# Substitutions in a minibinder against bacterial ribonuclease H

The target is bacterial ribonuclease H.

Target sequence: MTEARTGTGTGTGTGTGTGTAGADGAKRVTIHTDGACSGNPGPGGWGAILEWDGRSRELKGAEPQTTNNRMELTAAIMALEALRRPCAVDLHTDSQYLRQGITAWIHGWKRNGWKTADKKPVKNVDLWQRLDAAIGRHQVRWHWVRGHAGHDLNERADALAREAIAELRAAARERAAGSSG

Starting binder sequence: EEEEEEEEREARRLLREMGFEEIEDGIFRLKSDKDVILRMVFEDGEWILTVTDKVTGSTTRQAFKENVDALR

Structure prediction before any mutation:
């Protein structure tokens, strides 16, 4: 029952499927994301900052056992999924993993059913498929930044990720203290 | 102009690291997937990477932006 994205690209938001200026009137959102992991695998967190019309929203989360690459994926996914309507998105990240996947790998994965040459599922396929779906709901332009130097919002996104890890650890200590007395 | 040329060199370096090979000036092909073609074009003060899947015909656009001052 799902309409094809190509068929609805002319009717979603303010963009048209024919125009190069198809984002006129579309909500434009600037997003900065980062993932962090204490150990790899280990406790990890993610952070995202969404900005639009002079406003901002911060998102963060953590997982007790994960990897840096999964947190980078999760940050982008959670930021895009937070948008309630189709948007024109400028997404900034310093993740080389995301850059390689979005620029090079994802095209073959979608064509080949998300399997490696050995016919095994691609690594992190659960998150890649979720990211692909989230990207498809918007007009996303990726901006690959180098590290955190000189990028205040990427530094803030990193701080959010670390805050989430700290909060996860504090909650775990509180549960352990309660259970053992 | 000098900053533009450095960004171009850096973009080309990163594309090669990702596994792309230049087949014509500003046109790249992914070594591991010959149906993935990338065109690098300078537009409105930034390098734009347009990736086309030759099998499906779909095309996406990505902005390359790297702070060359941070590279020094």
């Amino acid at each position: 029952m799902t309409e094809a994205r190509t068929g609805t690209g002319t009717g979603t938001g303010t963009g048209t499927g024919t125009g190069t200026a198809g984002a006129d009137g579309a909500k434009r959102v600037t997003i900065h994301t980062d993932g962090a992991c204490s150990g790899n695998p280990g406790p990890g967190g993610w952070g995202a900052i969404l900005e639009w019309d002079g406003r901002s929203r911060e998102l963060k989360g953590a997982e007790p056992q994960t990897t840096n690459n999964r947190m980078e994926l999760t940050a982008a996914i959670m930021a895009l999924e937070a948008l309630r309507r189709p948007c024109a998105v400028d997404l900034h990240t310093d993740s080389q993993y995301l850059r390689q996947g979005i620029t090079a790998w994802i095209h073959g994965w979608k064509r080949n059913g998300w399997k490696t040459a050995d016919k095994k599922p691609v690594k992190n396929v659960d998150l890649w498929q979720r990211l692909d779906a989230a990207i498809g709901r918007h007009q996303v332009r990726w901006h690959w930044v180098r590290g955190h130097a000189g990028h205040d919002l990427n530094e803030r996104a990193d701080a959010l990720a670390r805050e989430a890890i700290a909060e996860l650890r504090a909650a775990a200590r509180e549960r352990a203290a309660g259970s053992s007395g | 102009e000098e900053e533009e040329e450095e960004e171009e060199r850096e973009a080309r370096r990163l594309l090669r690291e990702m596994g792309f090979e230049e087949i014509e000036d500003g046109i790249f092909r992914l070594k591991s997937d010959k149906d993935v073609i990338l065109r690098m074009v300078f537009e409105d003060g930034e390098w734009i990477l347009t990736v086309t899947d030759k099998v499906t015909g779909s095309t996406t656009r990505q902005a390359f932006k790297e702070n060359v001052d941070a590279l020094r």

All structures and outcomes described here are computed predictions, and none has been confirmed by experiment.

## Trial 1: L14W/M18Y/V51N

In the binder's first helix, L14 grazes target R99, while M18 rests on target R99, Q100 and T103 and makes a backbone hydrogen bond to Q100. Binder V51 lies against target H107. The variant scores below the starting design, which remains the parent sequence. No reliable pose emerges, and the effects of the three substitutions cannot be separated.

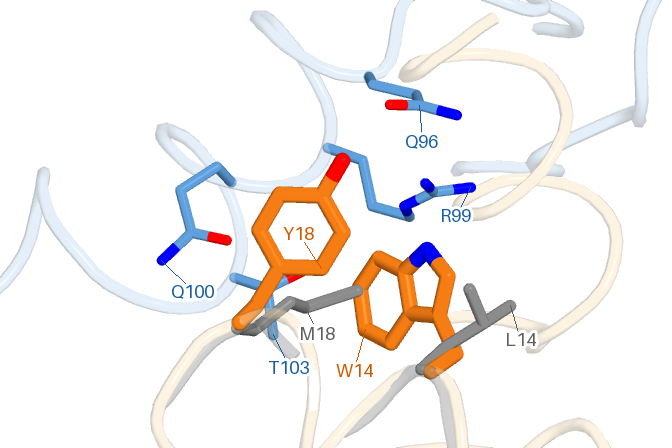
M18Y and L14W overlaid on the parent pose, with old side chains in gray, new ones in orange, and target Q96, R99, Q100 and T103 in blue. Only one of the repeated predictions is pictured each time, with dashes for its possible hydrogen bonds; the text follows the consensus of the predictions, so the two can differ.

## Trial 2: R61E

Binder R61, on strand 5, only brushes target V140 and R141. Glutamate brings a predicted gain and joins the parent sequence. E61 packs against target R141, forms a salt bridge with it, and pairs its backbone with target W142. Replacing a like charge with an opposite one probably helps the two strands meet.

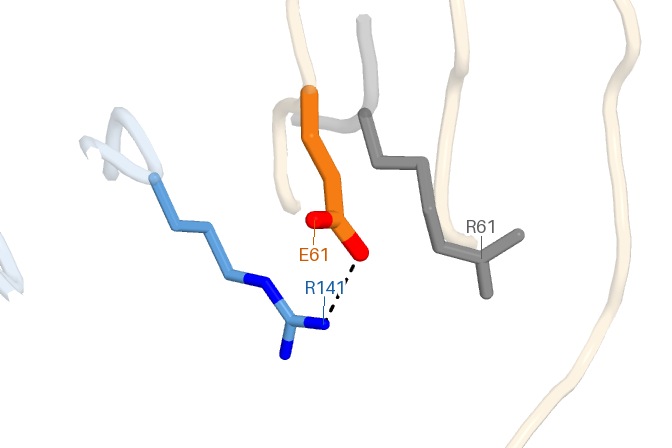
R61E beside target R141.

## Trial 3: K65H

Binder K65, in the loop after strand 5, has no stable contact with the target. Computed binding goes up, and histidine is carried forward. H65 packs against and hydrogen-bonds to target H143 and pairs its backbone with target W144, while binder E46 gains a salt bridge to target R141. The compact ring may settle more readily than a flexible lysine, extending the strand pairing.

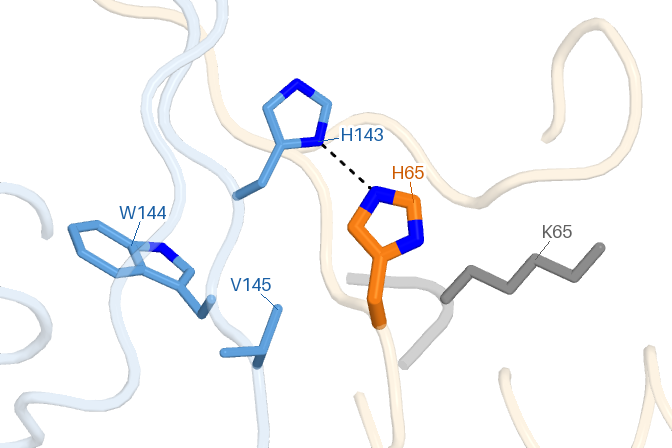
K65H with target H143, W144 and V145.

## Trial 4: M18N

Binder M18 covers R99, Q100 and T103 on the target's helical surface. With asparagine, the design scores far below the parent sequence and cannot be placed with confidence. A short polar amide probably cannot replace methionine's long nonpolar surface.

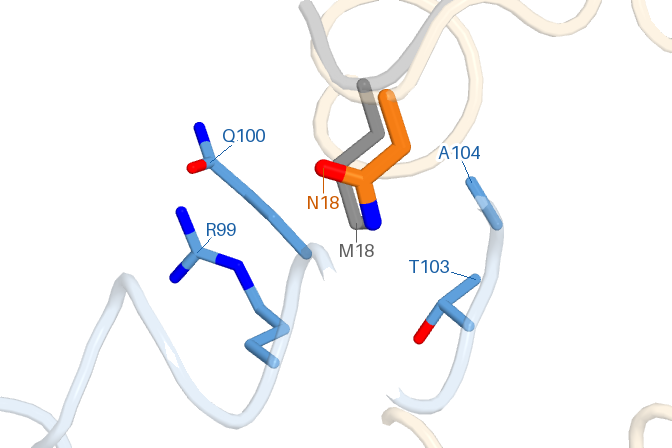
M18N with target R99, Q100, T103 and A104.

## Trial 5: E66M

Binder loop residue E66 makes only glancing contact with target H151. Computed binding is essentially unchanged, and the parent sequence is kept. M66 merely skims target R146, suggesting that neither side chain contributes much here.

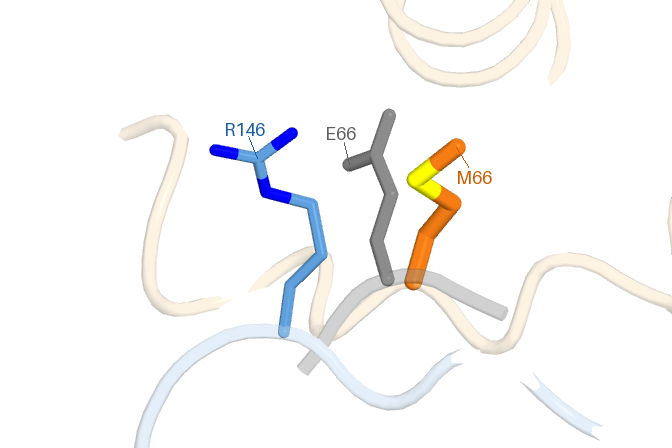
E66M near target R146.

## Trial 6: F20Q/L38S/A63Y

On the binder's strands, F20 rests on target T103 and A104, L38 grazes T103, and the A63 backbone pairs with target W142 and W144. The result is a large predicted loss, with no dependable pose. Two polar replacements may weaken hydrophobic packing, or tyrosine may crowd the paired strands, but neither possibility is isolated.

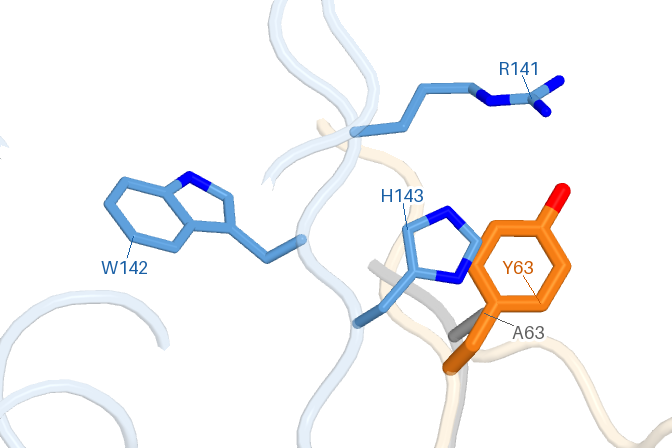
A63Y with target R141, W142 and H143.

## Trial 7: L14I/M18L/A63V

Binder L14 brushes target R99, M18 covers target R99, Q100 and T103, and A63 pairs with target W142 and W144. The variant scores about level with the parent sequence and is not retained.

In a shifted pose, binder I14 takes over the packing on target R99, while L18 keeps target Q100 and T103. Binder V63 adds packing on target R141 and H143, and H65 on target W144 and V145. However, binder F20 leaves target A104, and E46 loses its salt bridge. These gains and losses may cancel.

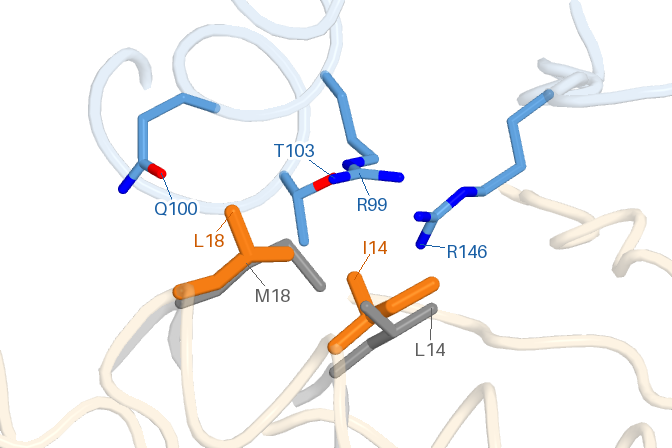
M18L and L14I with target R99, Q100, T103 and R146.

## Trial 8: M18W/F20L/T56L

Binder M18 and F20 together cover target R99, Q100, T103 and A104, whereas loop residue T56 has no lasting contact. Computed binding goes down sharply, and the binder's placement becomes uncertain. Reshaping two neighboring hydrophobic side chains plausibly spoils their fit, although T56L could also contribute.

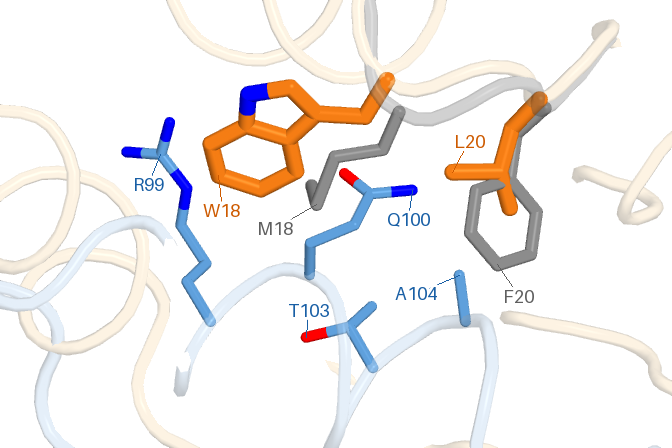
M18W and F20L overlaid on the parent pose, with target R99, Q100, T103 and A104.

## Trial 9: E61R

Binder E61 packs and forms a salt bridge with target R141, and its backbone pairs with target W142. Restoring arginine causes a large predicted loss. Of those contacts only the backbone bond survives, and binder D53 also loses its packing on target H107. Repulsion between the two arginines is a likely contributor.

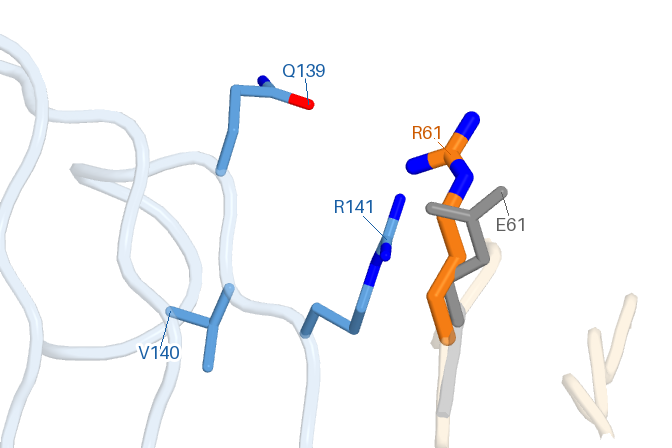
E61R with target Q139, V140 and R141.

## Trial 10: E61A

Binder E61, the partner of target R141, is here shortened to a neutral alanine. This variant scores far below the parent sequence. A61 keeps the backbone bond to target W142 but no longer engages R141. Avoiding repulsion is apparently not enough: the glutamate's own attraction and packing seem to matter.

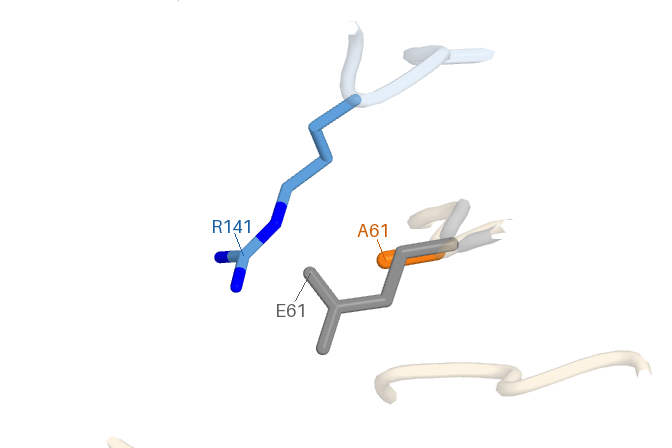
E61A beside target R141.

## Trial 11: V55I/A63V/E66M

Binder loop residue V55 lies against target R111, A63 pairs with target W142 and W144, and E66 grazes target H151. Computed binding goes up substantially, and all three substitutions enter the parent sequence.

Binder I55 stays on target R111, and M66 brushes target R146. V63 keeps its backbone bonds and adds packing on target R141 and H143, while binder H65 spreads onto target W144 and V145. Binder F20, V51 and Q62 lose packing on target A104, H107 and T103, respectively. Valine favors strands and may tighten the pairing. Yet A63V and E66M each appear in an earlier neutral trial, and V55I is never tested alone, so the gain belongs to the combination.

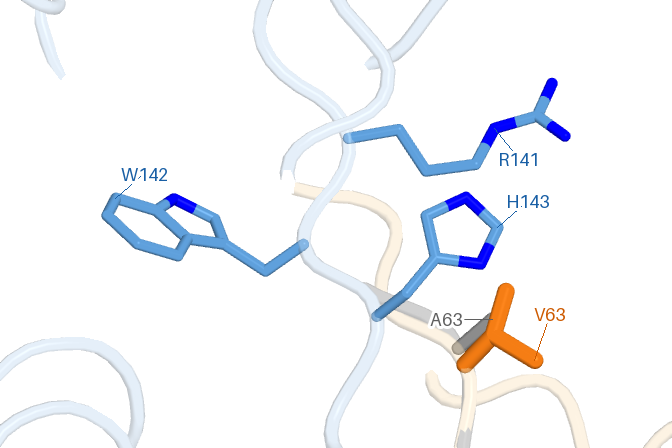
A63V with target R141, W142 and H143.

## Trial 12: T60V/V63N/H65D

Binder T60 has no persistent contact, while V63 and H65 together line the target strand from R141 to V145. A large predicted loss follows. V60 only skims target I102, H107 and W142, and N63 loses target R141 and the backbone bond to W144. D65 gives up histidine's hydrogen bonds and retains only faint contacts. Binder F20 and V51 regain target A104 and H107, which apparently cannot offset the frayed strand pairing.

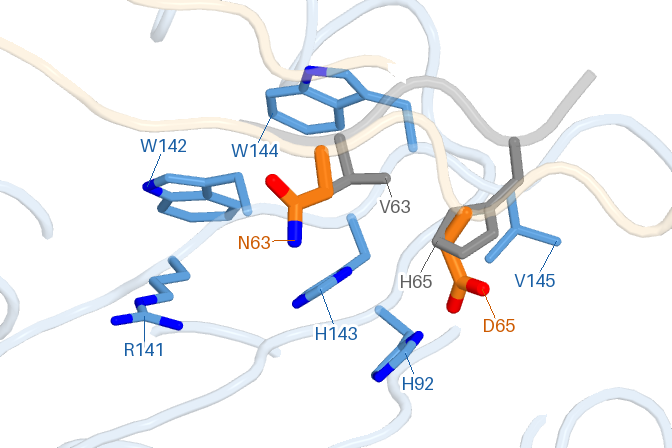
H65D and V63N with target H92 and R141 through V145.

## Trial 13: M18L

Binder M18 sits on target R99, Q100 and T103, with a backbone hydrogen bond to Q100. Leucine scores below the parent sequence. L18 makes the same contacts, so they do not explain the loss.

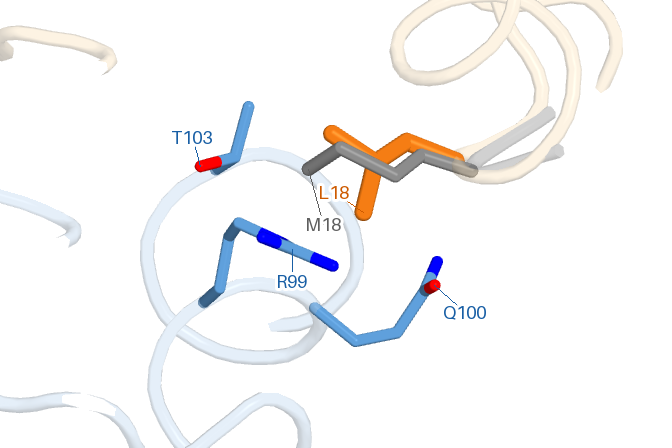
M18L with target R99, Q100 and T103.

## Trial 14: D53Y

Binder D53, on strand 4, forms a salt bridge with target R111. With tyrosine, computed binding goes down steeply and no reliable pose is found. Loss of the charge pair, the bulk of the ring, or both may be responsible.

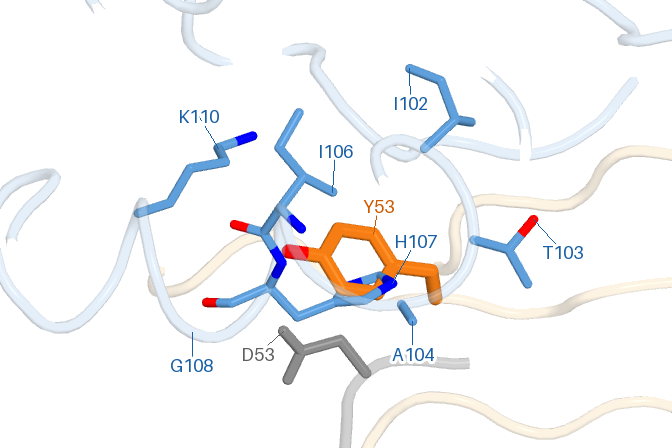
D53Y overlaid on the parent pose, with target residues including T103, A104, H107 and K110.

## Trial 15: V63M

Binder V63 packs against target R141 and H143 and pairs its backbone with W142 and W144. Methionine produces a large predicted loss. M63 keeps the backbone bonds and target H143 but loses R141, while binder Q62 regains packing on target T103. A short, branched side chain probably fits this strand position better than a long, flexible one.

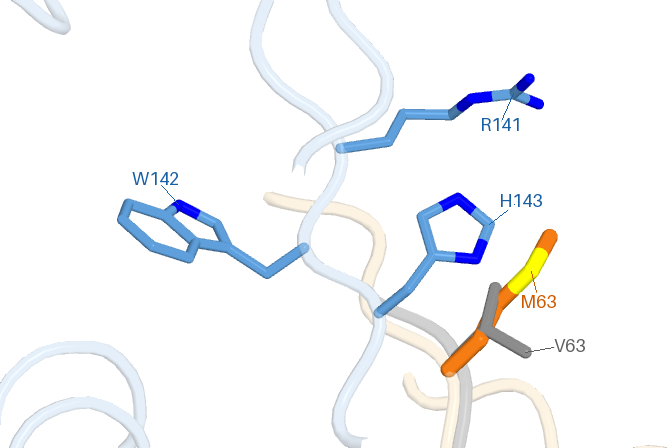
V63M with target R141, W142 and H143.

## Trial 16: T59S

Binder T59, on strand 5, makes no consistent contact with the target. The variant scores about the same as the parent sequence, which is kept. S59 is likewise unengaged, suggesting that the methyl group matters little. Binder A70 gains packing on target R146 without evident benefit.

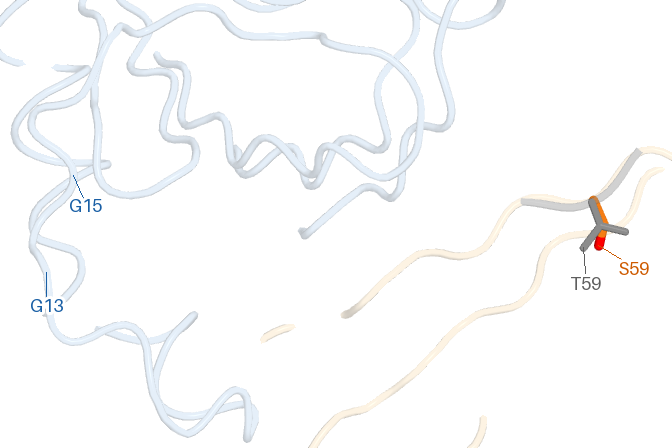
T59S with target G13 and G15.

## Trial 17: D53Y/E61N/Q62T

Binder D53 and E61 form salt bridges with target R111 and R141, respectively. Binder Q62 hydrogen-bonds to target T103 and W144 and rests on W142 and W144. The variant scores far below the parent sequence and has no trustworthy pose. D53Y alone causes a large predicted loss, so the costs of E61N and Q62T remain unknown.

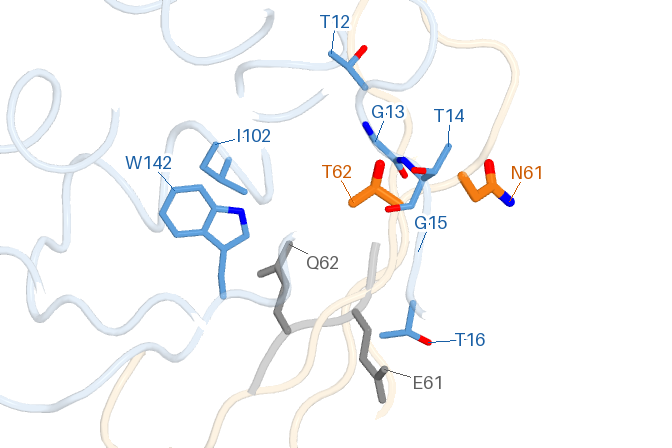
Q62T and E61N overlaid on the parent pose, with target T12 through T16, I102 and W142.

## Final design and interface preferences

The best design comes from trial 11. It carries V55I/R61E/A63V/K65H/E66M, scores far above the starting design, and has a confidently predicted interface.

Final binder sequence: EEEEEEEEREARRLLREMGFEEIEDGIFRLKSDKDVILRMVFEDGEWILTVTDKITGSTTEQVFHMNVDALR

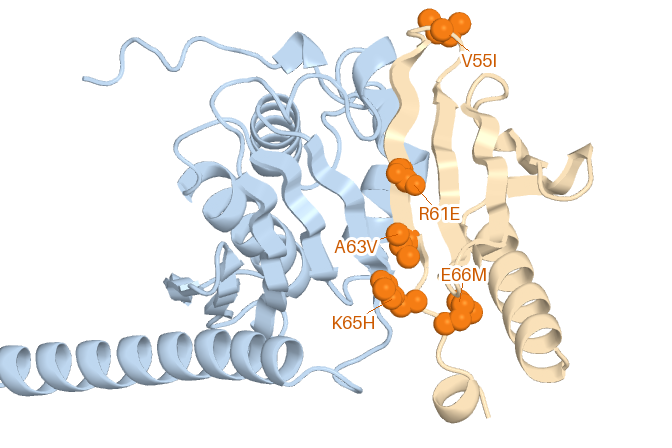
The final complex, with the target in pale blue, the binder in pale orange, and side chains that differ from the start as orange spheres.

The predictions favor a binder strand paired with the backbone of target W142 and W144. Along it, they prefer glutamate at binder position 61 to meet target R141, a compact valine at 63 against target R141 and H143, and histidine at 65 against H143. Binder Q62 and F64 link this target strand to the neighboring helical surface, although neither is tested alone.

On that surface, the predictions favor methionine at binder position 18 over target R99, Q100 and T103, and aspartate at 53 opposite target R111. Binder F20 and I55 supply nonpolar packing nearby, while positions 59 and 66 tolerate the substitutions tried. The changes predicted to be worth avoiding are arginine or alanine at 61, a long side chain at 63, a bulky aromatic in place of the acid at 53, and asparagine or even leucine at 18.